# What a helical minibinder needs against the acidic helix of a STAS/SEC14 domain

The residue to look at first is a leucine on one of the target's helices. It offers a greasy patch to bind, but glutamates and an aspartate crowd around it, so a binder has to cover something nonpolar while living beside a lot of negative charge. The target is a STAS/SEC14 domain-containing protein from Sandaracinus sp., and the binder is a 78-residue helical minibinder.

Target: MELLESDERLSFGSAAGALITIAHGREMPSTFLLARQHIDRLYRAQAAPVGVLFVVAHEQGPPDNYKRDVQALLDDTREKLGPVSVAILSRGFVAAVYRSVGTVVLSMTGKRNSVSLHGSVADAADWLVERLPRPATRQTLEDAVAELELAHATQDAPRLR

Starting binder: SSNRPAPKTLDEFLAAVSAELKENGIDISPEELRAILERRKSTSPAALFSALKDRLSRRQAMVLIDVIERYERARAAQ

That leucine is the target's Leu150. Around it sit the target's Glu142, Asp143, Glu147 and Glu149, with the small residues Ala146 and Ala153 on the same surface. In the starting model, the binder's helix 3 placed Phe49 and Ala46 against this patch, while Ile65 and Ile68 reached it from helix 4. The loop before helix 3 supplied hydrogen bonds.

Nothing here was measured: the structures are models, and the effect of each edit was read from how a structure predictor scored the interface. Each mutant below is compared with the reference, meaning the best design up to that point.

## Helix 4 beside Ala157

The first mutant carried M62Q, on the binder's helix 4. It is computed to be favorable, so it became the reference. Met62 had packed against the target's Ala157. Gln62 made only loose contact with Ala157, Pro158 and Arg159, while the binder's Arg58 picked up packing on Pro158. A long polar side chain may simply suit this thinly covered edge better than a greasy one.

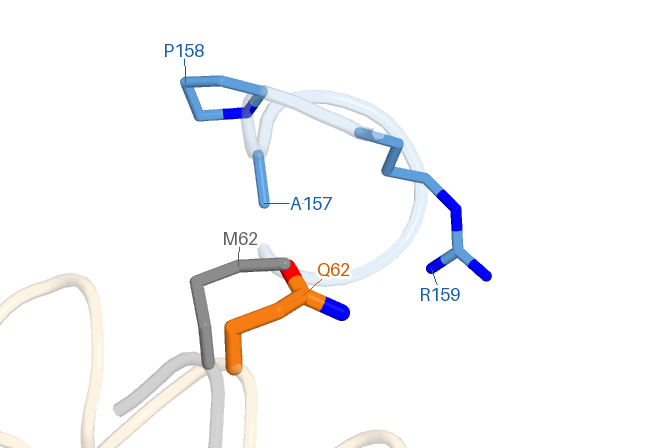
M62Q on the binder, with the old side chain in gray, the new one in orange and the target's Ala157, Pro158 and Arg159 in blue. The close-ups each come from a single predicted structure, whose polar contacts are dashed; only those that persist from model to model count as bonds in the text.

## The loop leading into helix 3

Next came S44Y, in the binder's loop. This mutant is predicted to be very harmful, and the reference stayed put. Ser44 had sat lightly beside the target's Asp143 and Glu147. The model could not place Tyr44 reliably, so its new contacts can't be read. The likely problem is size: a large aromatic ring was asked to fit where a very small side chain had been.

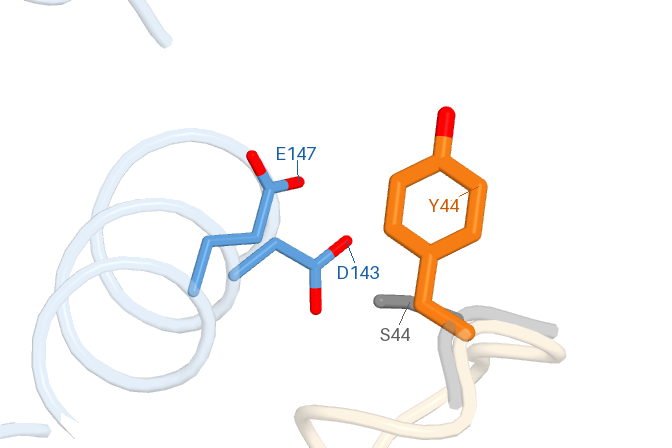
S44Y on the binder, beside the target's Asp143 and Glu147.

The following mutant combined S42Y in the loop with S50Y on helix 3. It underperforms the reference by a wide margin in silico and was dropped. Ser42 had hydrogen-bonded to the target's Asp143. Ser50 had packed against Ala146 and hydrogen-bonded to Glu149. Neither tyrosine settled into a dependable position. Bulk is again the plain suspect, though the pair can't tell us which edit did more damage.

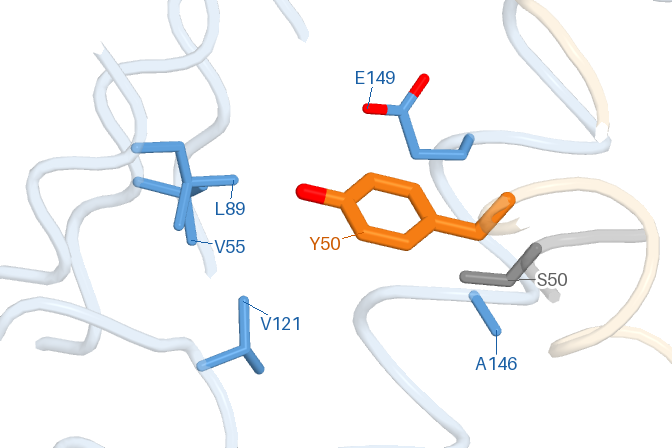
S50Y on the binder, with the target's Val55, Leu89, Val121, Ala146 and Glu149.

K41Y, at the start of the same loop, is predicted to be harmless: about level with the reference, which was kept. Lys41 had used its backbone to hydrogen-bond to the target's Gln139, and Tyr41 did the same. A bond made by the backbone can survive a change of side chain, which probably explains the tolerance.

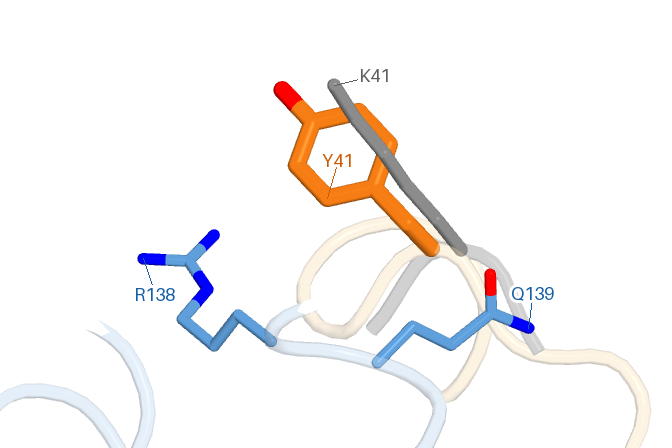
K41Y on the binder, near the target's Arg138 and Gln139.

S42H then tested the Asp143 contact by itself. The edit is computed to be strongly unfavorable, and the reference did not change. Ser42's hydrogen bond to the target's Asp143 was replaced by a histidine with no trustworthy placement. Histidine can hydrogen-bond too, so the better guess is that its ring was too big for the space serine had occupied.

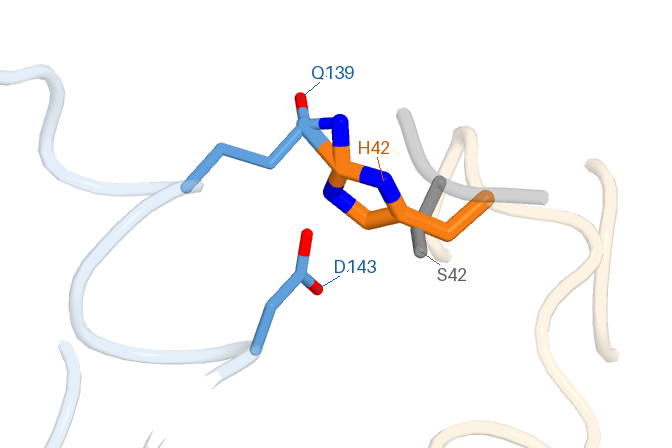
S42H on the binder, with the target's Gln139 and Asp143.

## The edges of the contact patch

Two edits came together in the next mutant: S57N, just before helix 4, and E69Q, on helix 4. The pair outperforms the reference in silico and was carried forward. Position 57 had no steady target contact before or after. Glu69 had formed a salt bridge with the target's Arg159, whereas Gln69 only brushed Thr154, and Arg58 lost its packing on Pro158. The contacts therefore don't explain the gain. Removing a negative charge from a binder that faces so many acids may have helped, but neither edit was tested alone.

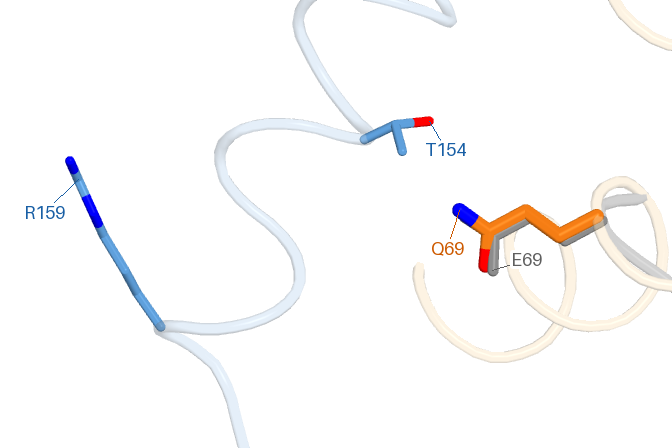
E69Q on the binder, with the target's Thr154 and Arg159.

A15D, on the binder's helix 1, is predicted to make next to no difference, so the reference remained. Neither Ala15 nor Asp15 had a steady contact with the target. With the residue away from the interface, a neutral result is unsurprising.

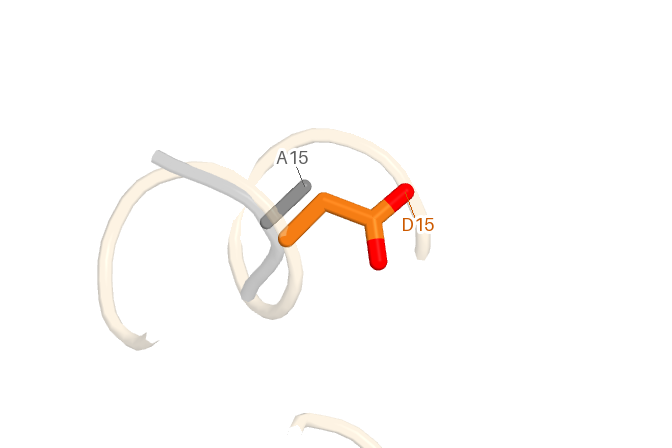
A15D on the binder's helix 1, with no target residue close enough to be drawn.

A61I, on helix 4, is computed to be unfavorable, and it was not kept. Here too, neither the old nor the new side chain held a steady target contact, so the interface offers no explanation. The larger isoleucine may have disturbed the binder's own packing, but that is only an inference.

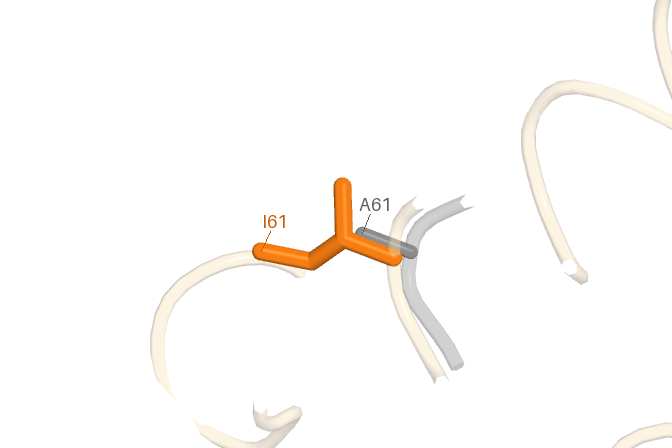
A61I on the binder's helix 4, with no target residue close enough to be drawn.

Another paired mutant put R39A on helix 2 and K41G in the loop. It is predicted to be harmful, and the reference held. Arg39 had no steady target contact, and neither did Ala39. At position 41, though, the backbone hydrogen bond to the target's Gln139 gave way to a faint contact. Glycine's extra flexibility could have loosened that stretch of backbone, although the partner edit keeps this from being a clean test.

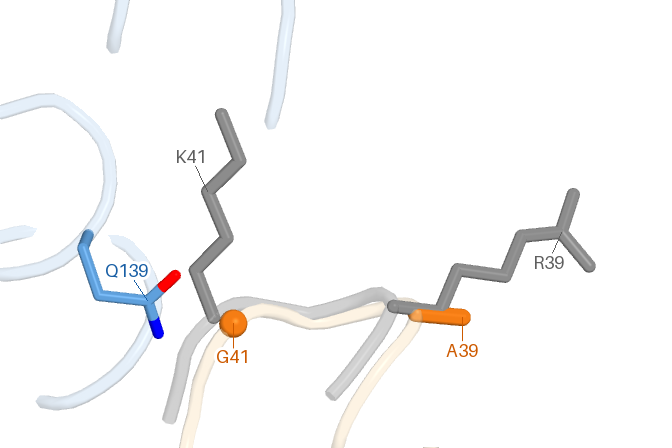
K41G and R39A on the binder, with the target's Gln139.

## The nonpolar center and the residues behind it

F49I changed the helix 3 residue that covers the leucine. This mutant underperforms badly in silico, so Phe49 stayed. Phe49 had packed against the target's Glu149, Leu150 and Ala153, but no reliable position emerged for Ile49. Isoleucine is nonpolar as well, so greasiness alone apparently isn't enough; the breadth of the aromatic ring probably matters.

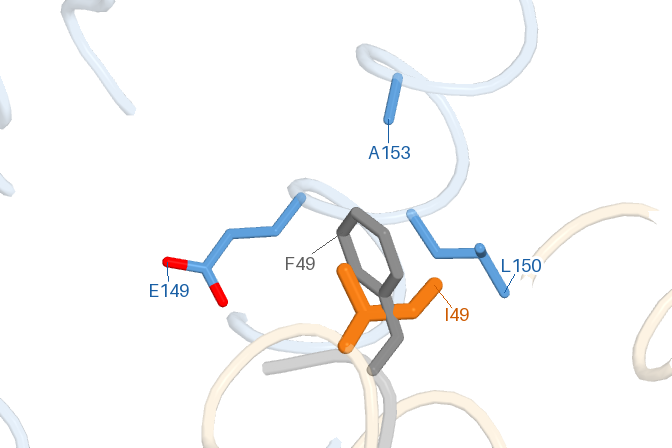
F49I on the binder, laid onto the earlier design's pose, with the target's Glu149, Leu150 and Ala153.

I65H, on helix 4, is computed to be highly unfavorable, and the reference was unchanged. Ile65 had packed against the target's Ala153, while His65 could not be placed with any certainty. A polar ring is a poor replacement for a compact nonpolar side chain on a greasy surface, which is the simplest reading.

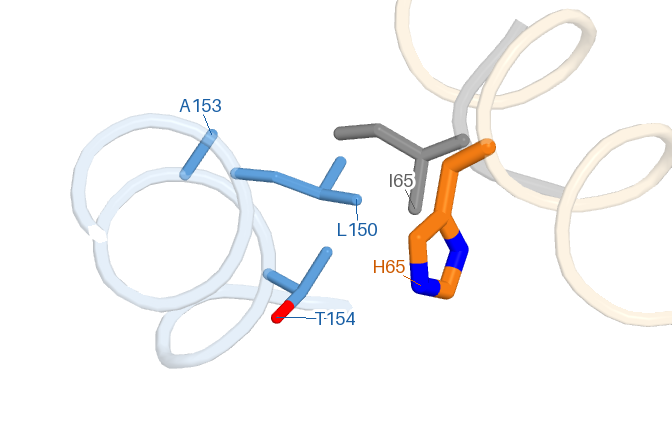
I65H on the binder, with the target's Leu150, Ala153 and Thr154.

The next mutant joined L14F on helix 1 to A61I on helix 4. It is predicted to be severely harmful and was set aside. Neither original residue had a steady target contact, and neither replacement was confidently placed. A61I alone had done less harm against this same reference, so adding L14F seems to have made matters worse. Extra bulk within the binder is a possible cause, but the target contacts can't confirm it.

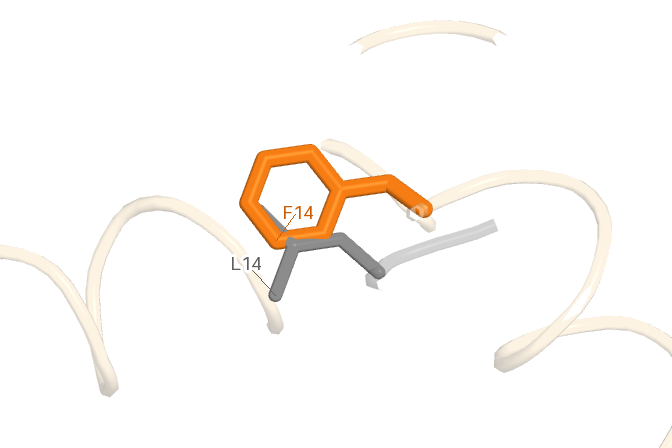
L14F on the binder, laid onto the earlier design's pose, with no target residue close enough to be drawn.

## The start of helix 4 and the target's tail

R40E on helix 2 was paired with R58K on helix 4. The combination is computed to be very unfavorable, and the reference survived. Arg40 had lain loosely near the target's Gln139 and Ala146. Glu40 gained a backbone hydrogen bond to Gln139 but brought its negative charge close to the target's Glu142. Arg58 had been packing on the target's Leu160, a contact Lys58 did not keep. Repulsion between like charges is a sensible explanation, though the blame can't be divided between the edits.

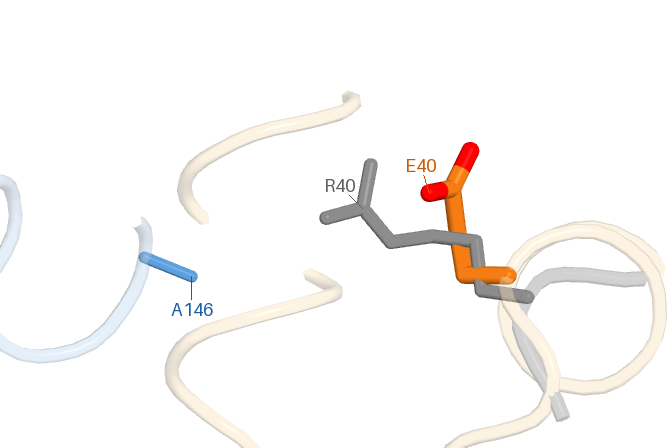
R40E on the binder, near the target's Ala146.

Q62N returned to the edge by Ala157. It underperforms the reference in silico, so Gln62 was retained. Gln62 had only a light contact with Ala157, whereas Asn62 packed against the target's Leu160. More contact did not mean a better prediction, and the contacts don't say why. Asparagine is just as polar but shorter, so side-chain length may matter here.

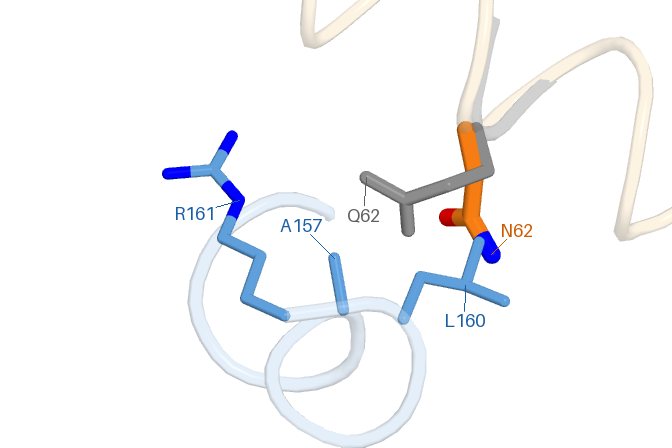
Q62N on the binder, with the target's Ala157, Leu160 and Arg161.

R58S is predicted to be harmful, and the reference was left alone. Arg58's packing on the target's Leu160 disappeared, and Ser58 had no steady contact to offer in return. The small side chain probably couldn't make up for what was removed.

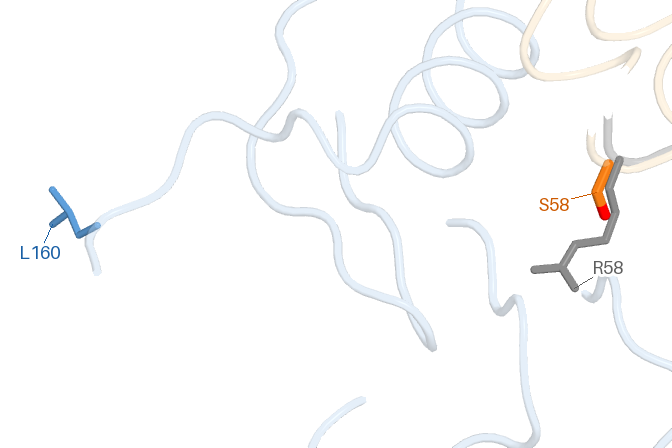
R58S on the binder, near the target's Leu160.

## Both ends of helix 4

This mutant paired R58P, near the start of helix 4, with E72R, toward its other end. It outperforms the reference by a large margin in silico and became the new reference. Pro58 lost the packing on the target's Leu160, just as Ser58 had. Glu72 had made no steady target contact, but Arg72 formed a salt bridge with the target's Glu147. Swapping a negative charge for a positive one beside an acid is a natural explanation, but proline's share of the gain is unknown.

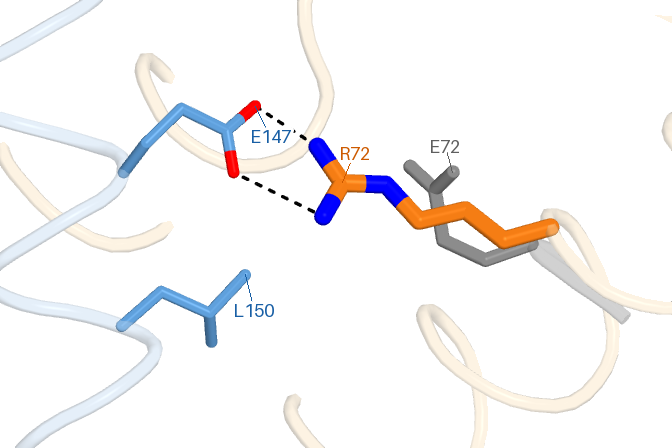
E72R on the binder, with the target's Glu147 and Leu150.

Q62Y and R72K were then tried together. The mutant is computed to be strongly unfavorable, so Gln62 and Arg72 stayed. Tyr62 packed against the target's Ala157 and Pro158, which is more contact than Gln62 had made. Lys72 kept the salt bridge with Glu147. Since that charge pair persisted, the bulky tyrosine looks the likelier culprit, but the two edits were not separated.

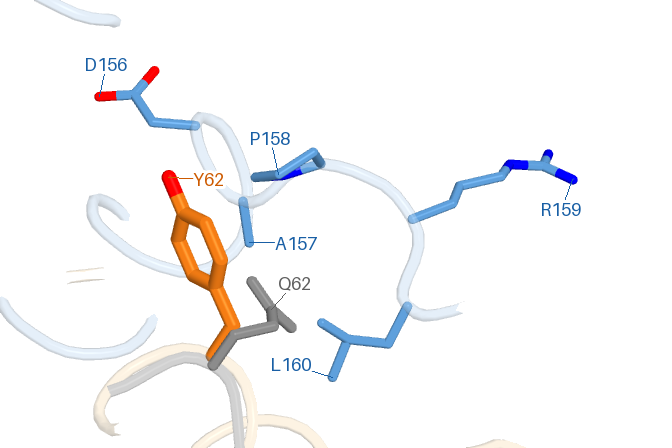
Q62Y on the binder, with the target's Asp156, Ala157, Pro158, Arg159 and Leu160.

## Helix 3 against Leu150

F49M on helix 3 came with D66E on helix 4. This mutant is predicted to be deeply harmful, and the reference stood. Phe49's packing on the target's Glu149, Leu150 and Ala153 was gone, and Met49 found no steady contact. Position 66 touched nothing on the target either way. A flexible, unbranched side chain probably can't cover the patch as an aromatic ring does, which also fits the earlier isoleucine result.

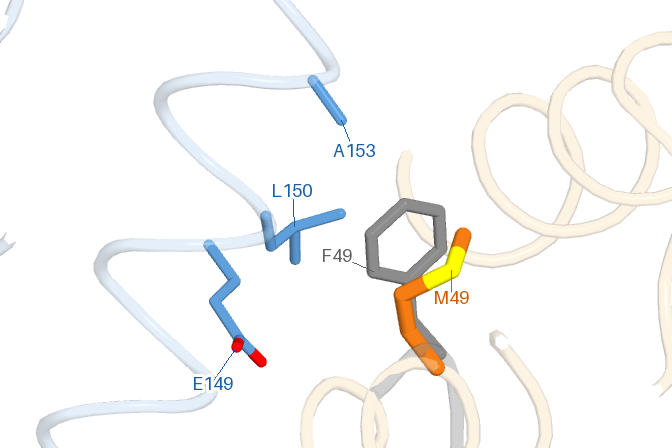
F49M on the binder, with the target's Glu149, Leu150 and Ala153.

## The whole interface, and what this target wants

The best design overall was the mutant that introduced R58P and E72R, on top of M62Q, S57N and E69Q. It is predicted to be far better than the starting binder, with a confidently modelled interface.

Final binder: SSNRPAPKTLDEFLAAVSAELKENGIDISPEELRAILERRKSTSPAALFSALKDRLNPRQAQVLIDVIQRYRRARAAQ

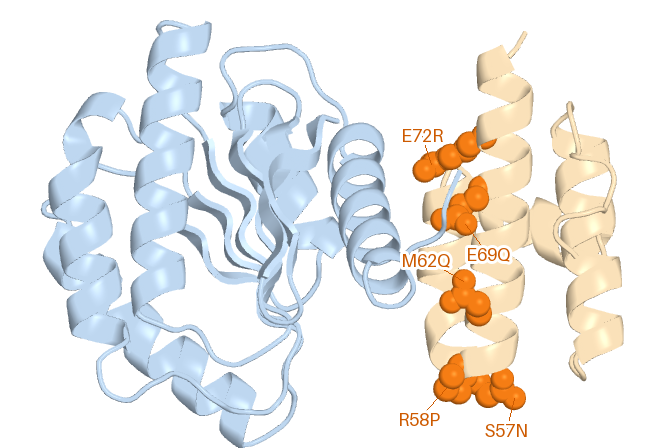
The whole final complex, with the target in pale blue, the binder in pale orange and the side chains that differ from the start as orange spheres.

The predictions favor a broad aromatic residue at binder position 49, over the target's Leu150 and Ala153; isoleucine did badly there, as did methionine in a paired mutant. They also favor keeping nonpolar Ile65 against Ala153, where histidine failed. Ala46 and Ile68 complete this greasy contact in the model, but neither was varied.

Around that center, small polar side chains look best. Ser42 and Ser44 hydrogen-bond to the target's Asp143 and Glu147, and larger replacements at either position scored very poorly. Ser50 plays a similar role with Glu149, though it was only changed alongside Ser42. At position 41 the backbone bond to Gln139 seems to matter more than the side chain: tyrosine kept it at no predicted cost, while the pair containing glycine lost it and did worse.

Charge is the other theme. The predictions favor a positive side chain at position 72, facing Glu147, and they warn against adding negative charge near Glu142, with the caution that both lessons come from paired edits. At the edge by Ala157, glutamine at position 62 is preferred over methionine and asparagine, and probably over tyrosine.

Positions 57, 58 and 69 remain less certain, because their favorable edits never appeared alone. Finally, avoid judging an edit by contact alone: several mutants gained contacts and were still predicted to be worse, and bulky changes away from the target could be costly too.